# Designing a minibinder for the phage PhiH1 repressor

The target is the phage PhiH1 repressor protein, from Halobacteria.

Target sequence: MRERADWMVPTDDAILEYVRDAGEVPPAVIGRNIDSHPNYTGQRCRNLADHELLDRKSDGYYSLTELGARYLDETLEPGELETG

Starting minibinder: QELSSEELLELYKKLFEKIYQKLKSSKKYEKKADEIDREKFKRRLKNLPPEDQMDYIQFYFADIVGDDDFNLNQ

In silico complex, binder last:
């Protein structure tokens, strides 16, 4: 079972899982497909990118990073997400 | 009668350009606006379903200005 960092919320797992399956997408698409409010989804995407779980592109699309993939696969080393 | 996907795309391109020009005319945001790749944005916009195009514009500009209060109707 994945251990979320203190700054993370359950919606973050849904975002990361969707992006893993869908590839590079903007928050509007993510929110619609995980049934989350667009503004909240955009806010979470920015936080995930700030913590390097997503890669924010210059045109507002996001893709999954290697760190994000390892989070989803439960293969992170202790402390990799840093305490918030 | 509803607008076609092509008609909606042109409407949203005009909205994007209006917001872009507003940022360009702002002393606070002019430099950030200069960094926008307008052609790449329009290509990304075209590739989205119409139902996602408005939210994409909103999130894009909100992220650039760093302001949760950004409003497309301003």

Every structure and every effect on binding described here is a computational prediction, not a measurement.

## Trial 1: D52W and D68Y

D52W with D68Y is flagged for a predicted loss of affinity. The binder trades two carboxylates, in helix 4 and the loop after it, for bulky aromatics. Neither this variant nor the starting design, our current lead, docks convincingly, so no contact can explain the loss.

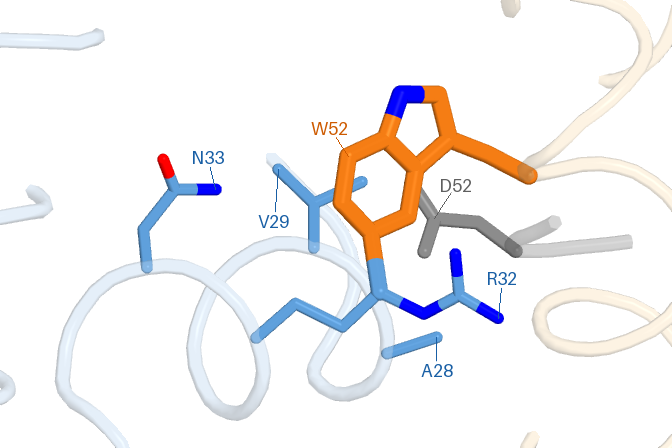
D52W near target Ala28, Val29, Arg32 and Asn33, with the old side chain gray, the new one orange and target residues blue. These views use one predicted model apiece and draw its polar contacts as dashes; the text counts only contacts that most of the models share.

## Trial 2: Y56F

For the binder carrying Y56F, predicted association is less favorable than for the current lead. This helix 4 swap keeps the ring and removes only the hydroxyl. That polar group may matter, but the placement is too uncertain to name a partner.

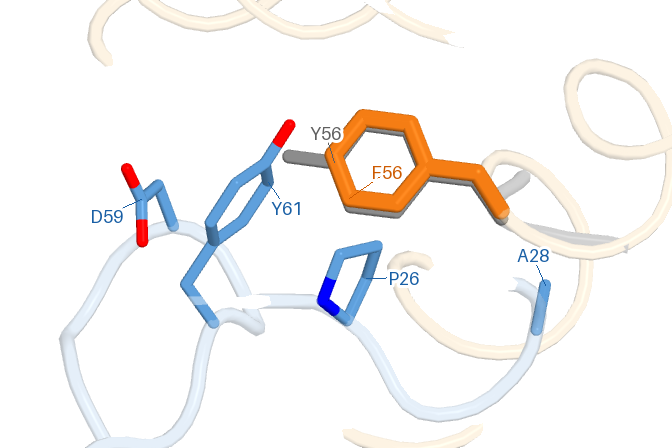
Y56F beside target Pro26, Ala28, Asp59 and Tyr61.

## Trial 3: R44L and E51Q

Relative to the current lead, R44L with E51Q weakens the modelled interaction. The binder loses a positive charge in helix 3 and a negative one in helix 4. It still has no reliable placement, and the two effects cannot be separated.

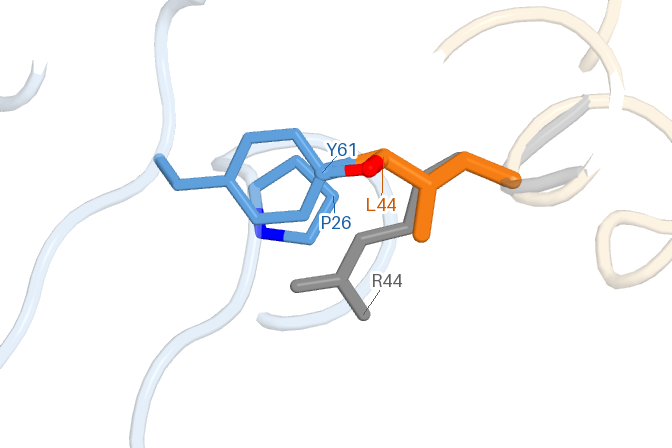
R44L near target Pro26 and Tyr61, with the old binder laid onto the new pose.

## Trial 4: Y56M

Y56M comes back with a predicted drop in affinity. A flexible thioether replaces the phenol in helix 4, and the docking stays unresolved. Since phenylalanine also falls short, hydrophobic bulk alone seems a poor substitute for this tyrosine.

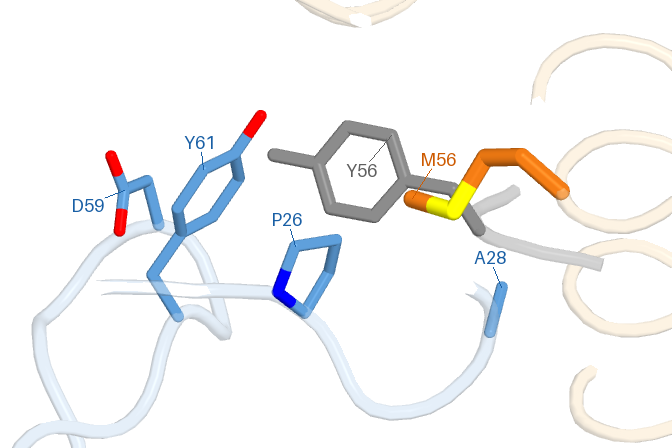
Y56M beside target Pro26, Ala28, Asp59 and Tyr61.

## Trial 5: R44M

With R44M, computed association is disfavored relative to the current lead. Methionine keeps much of the reach of this helix 3 arginine without its charge. The guanidinium may therefore be useful, though there is no trustworthy geometry to show how.

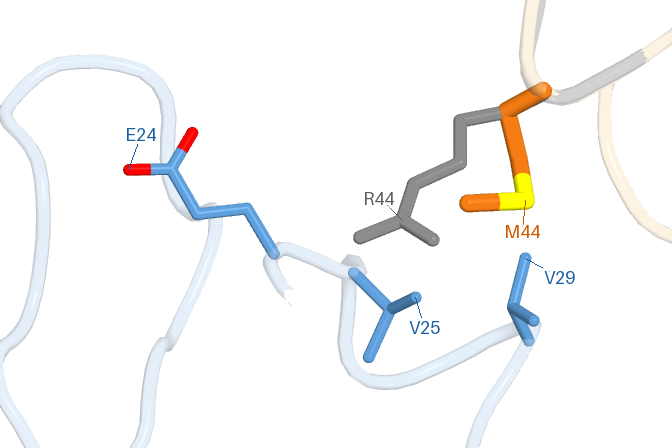
R44M near target Glu24, Val25 and Val29, with the old binder superposed on the new pose.

## Trial 6: L48G and E51R

Against the current lead, L48G with E51R makes the predicted interaction weaker. Glycine strips the side chain from the binder loop before helix 4, while arginine reverses a charge early in that helix. No definite binding mode emerges to explain the result.

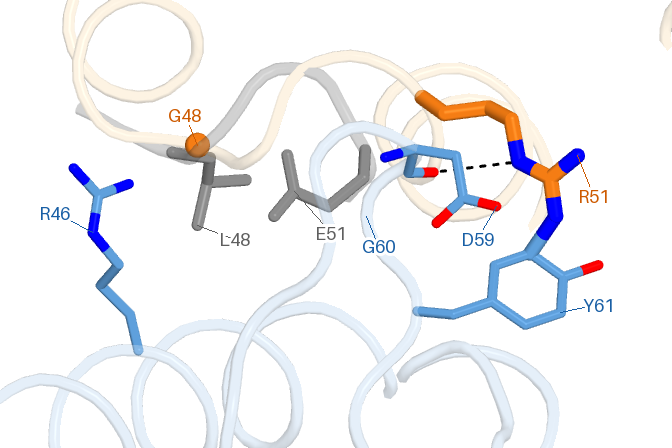
L48G and E51R with target Arg46, Asp59, Gly60 and Tyr61, the old binder laid onto the new pose.

## Trial 7: L48R and D63E

L48R with D63E is flagged for lower computed affinity. The binder's loop leucine becomes charged, and an acid in helix 4 grows by one methylene. The complex remains ill defined, and either swap could be responsible.

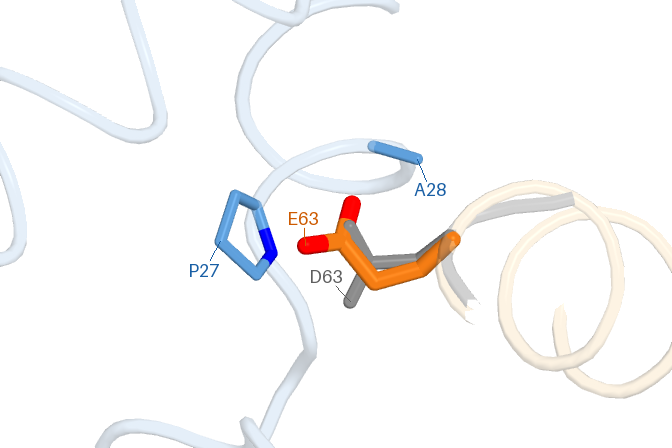
D63E near target Pro27 and Ala28, with the old binder superposed on the new pose.

## Trial 8: F59R

The binder carrying F59R is expected to associate less well than the current lead. A long cation replaces an aromatic ring in helix 4, again without a dependable docking to interpret. The starting design remains the current lead.

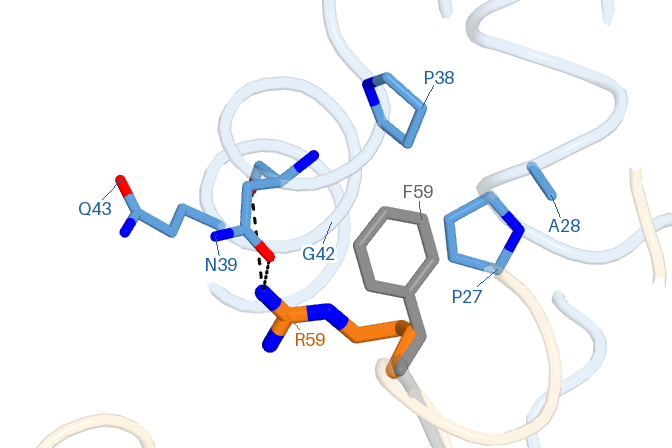
F59R among target Pro27, Pro38, Asn39 and Gln43.

## Trial 9: D55N and F59N

Relative to the current lead, D55N with F59N strengthens the predicted interaction. The binder now takes a defined position, with helix 4 against the target. Its Asn55 rests on target Pro38, while its Asn59 lies against target Pro27 and hydrogen-bonds to the backbone of Pro38.

Modest polar side chains plausibly suit this patch of proline rings and accessible backbone. Removing the charge at binder position 55 may also help, but neither swap is tested alone. Both are carried forward.

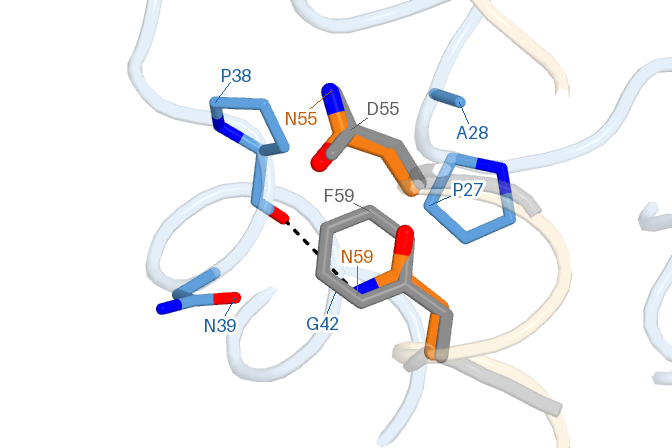
F59N and D55N facing target Pro27, Ala28, Pro38, Asn39 and Gly42.

## Trial 10: A62W

A62W is flagged for a predicted gain in affinity. Binder Ala62, in helix 4, has no consistent target contact, whereas tryptophan reaches target Gln43 and Arg46. A broad indole is well suited to lying against such long side chains. Binder Lys40 stops packing against target Asp59, but the added surface apparently outweighs that. Trp62 joins the current lead.

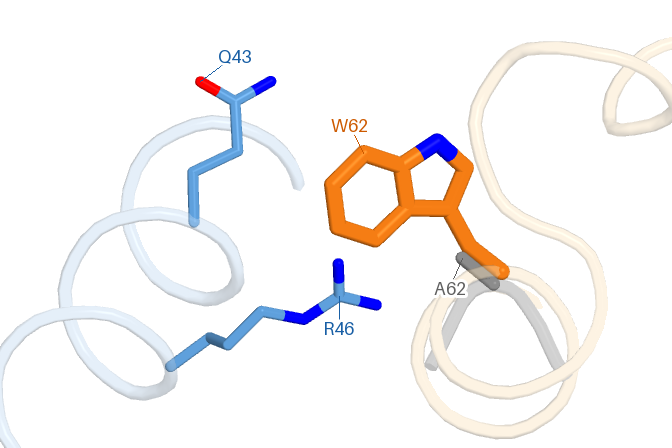
A62W beside target Gln43 and Arg46.

## Trial 11: Y56T and G66D

With Y56T and G66D, modelled association is less favorable than for the current lead. Binder Tyr56, in helix 4, sits against target Pro26 and Tyr61 and hydrogen-bonds to the backbone of target Asp59. The shorter threonine keeps only the Pro26 contact, and binder Lys40 also loses its salt bridge to Asp59.

Binder loop position 66 has no lasting target contact as either glycine or aspartate. It is tempting to blame threonine, but the paired swaps leave that open.

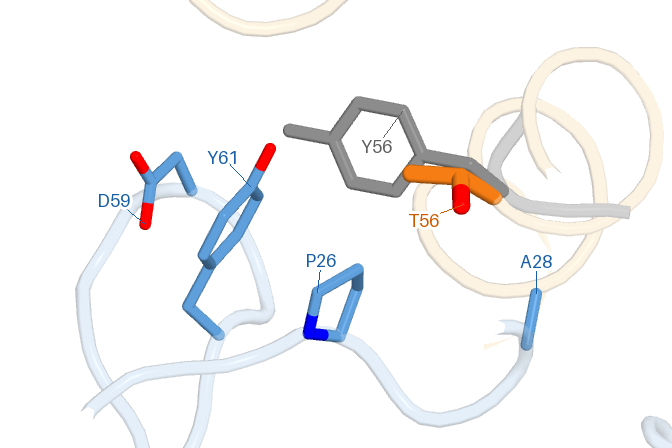
Y56T beside target Pro26, Ala28, Asp59 and Tyr61.

## Trial 12: N55E and D63Y

Compared with the current lead, N55E with D63Y makes the computed interaction far weaker, and the binder loses its defined placement. Both swaps are in helix 4. Binder Asp63 packs and forms a salt bridge with target Arg56, a charge pairing tyrosine cannot supply. Glutamate puts a longer, charged side chain where binder Asn55 meets target Pro38. Either could be costly.

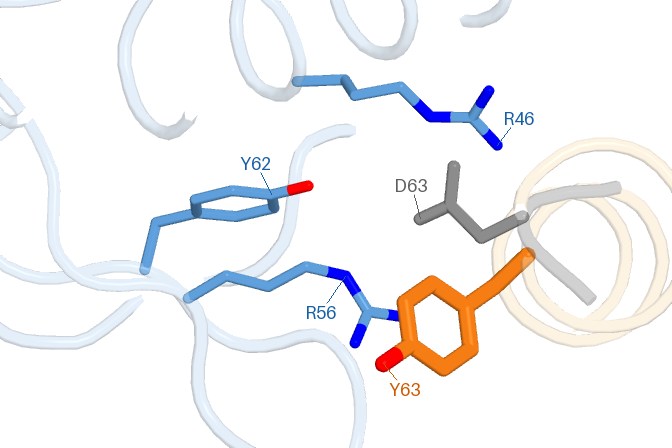
D63Y near target Arg46, Arg56 and Tyr62, with the variant laid onto the earlier design's pose.

## Trial 13: R44Y and Y56H

R44Y with Y56H is flagged for a large predicted loss of affinity. In the current lead, Arg44 reaches from helix 3 to form salt bridges with target Glu24 and Asp59, and lies against Asp59 and Tyr61. Tyrosine offers those acids no countercharge. Histidine, being shorter than binder Tyr56, may also miss its backbone hydrogen bond. The variant no longer docks reliably, so both explanations are inferences.

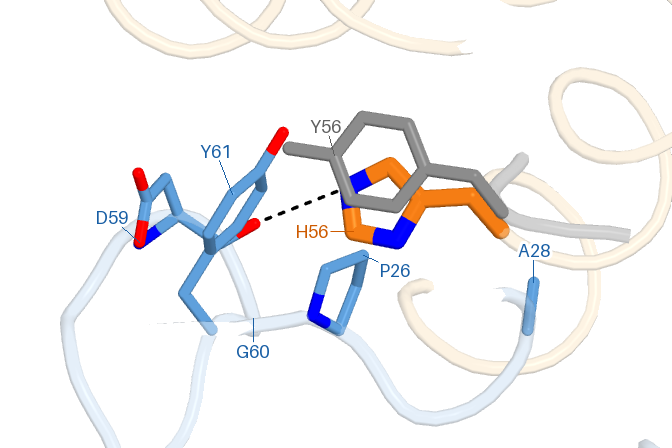
Y56H beside target Pro26, Asp59, Gly60 and Tyr61.

## Trial 14: F41L and Y56R

For the binder carrying F41L and Y56R, predicted association is strongly disfavored relative to the current lead, and the docking becomes uncertain. Binder Phe41, in helix 3, only grazes target Asp59, though it could support the binder's own fold. Arginine at position 56 removes the ring that meets target Pro26 and Tyr61. That cost would fit the other Tyr56 swaps, but F41L may contribute too.

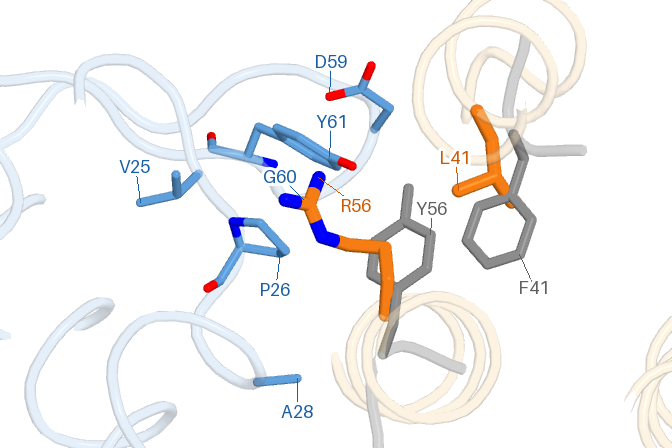
Y56R and F41L near target Pro26, Asp59 and Tyr61, with the variant superposed on the earlier design's pose.

## Trial 15: G66D

Relative to the current lead, G66D alone makes the modelled interaction far weaker, leaving no settled binding mode. Binder Gly66 has no persistent target partner, so the contacts do not explain this. Its loop may need glycine's backbone freedom or tolerate another acid poorly. The loss exceeds that of trial 11, which also carries G66D, so that earlier result cannot be pinned on Y56T.

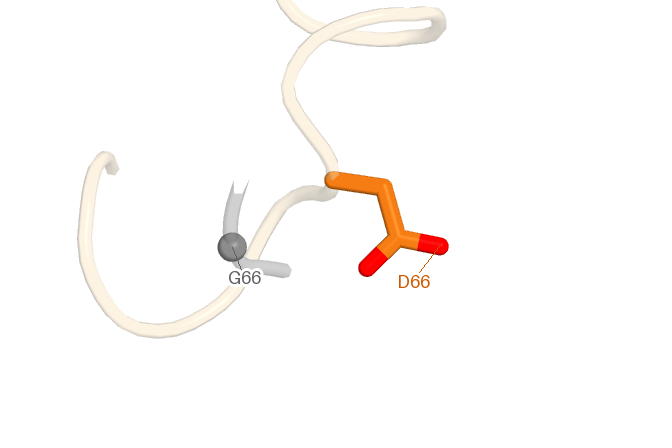
G66D in the binder, with no target residue close enough to draw.

## Trial 16: E51M and N59E

E51M with N59E is flagged for a large predicted gain in affinity. Binder Glu51, early in helix 4, only brushes target Arg32, whereas methionine packs against it, plausibly along the arginine's aliphatic stem. Farther along the helix, Glu59 gives up the hydrogen bond from Asn59 to the target's Pro38 backbone and instead lies against Pro27 and Pro38.

Elsewhere, binder Lys40 regains its packing with target Asp59, and binder Trp62 now meets target Asn39. Better packing across the face may explain the gain, though neither swap can take the credit alone. Both are kept.

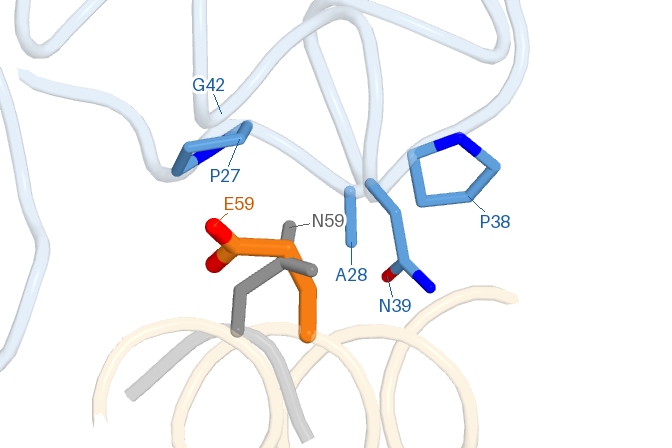
N59E facing target Pro27, Ala28, Pro38, Asn39 and Gly42.

## The final design

The best design comes from trial 16 and is predicted to bind far better than the start, with a confidently modelled interface. Its net changes are E51M, D55N, F59E and A62W, all in helix 4.

Final sequence: QELSSEELLELYKKLFEKIYQKLKSSKKYEKKADEIDREKFKRRLKNLPPMDQMNYIQEYFWDIVGDDDFNLNQ

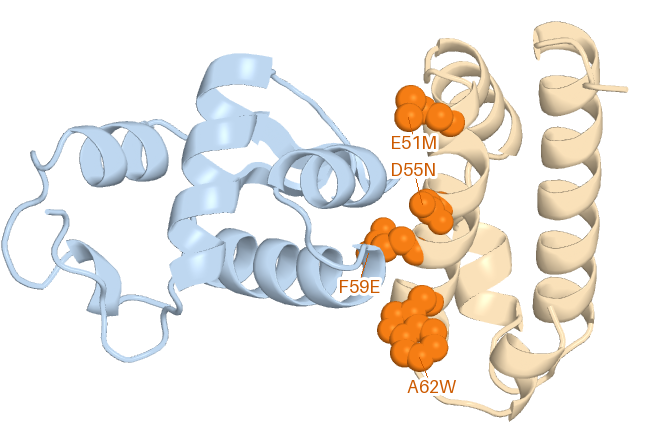
The whole final complex, with the target pale blue, the binder pale orange and side chains that differ from the start as orange spheres.

## What this target wants

The predictions favor complementary charges around a packed center. Binder helix 3 supplies the cations, with Lys40 pairing with target Asp59 and Arg44 with target Glu24 and Asp59. Helix 4 supplies the acids, with Asp52 pairing with target Arg32 and Asp63 with target Arg46 and Arg56.

In the center, they favor tyrosine at binder position 56, which combines packing against target Pro26 and Tyr61 with a backbone hydrogen bond. Binder Leu48 adds nonpolar contact with Pro26, and binder Tyr60 rests on target Asp59. A neutral amide at binder position 55 and a glutamate at 59 cover the target's Pro27 and Pro38 patch, and methionine at 51 lies against target Arg32, although these choices all arrive in paired swaps. A large aromatic at binder position 62 is the one gain shown in isolation.

The predictions argue against replacing binder Tyr56, removing the charge of Arg44, or placing arginine at 59 or aspartate at 66. Swaps at binder Phe41, Leu48, Asp52 and Asp63, and glutamate at 55, also deserve caution, though each is only tested alongside another change.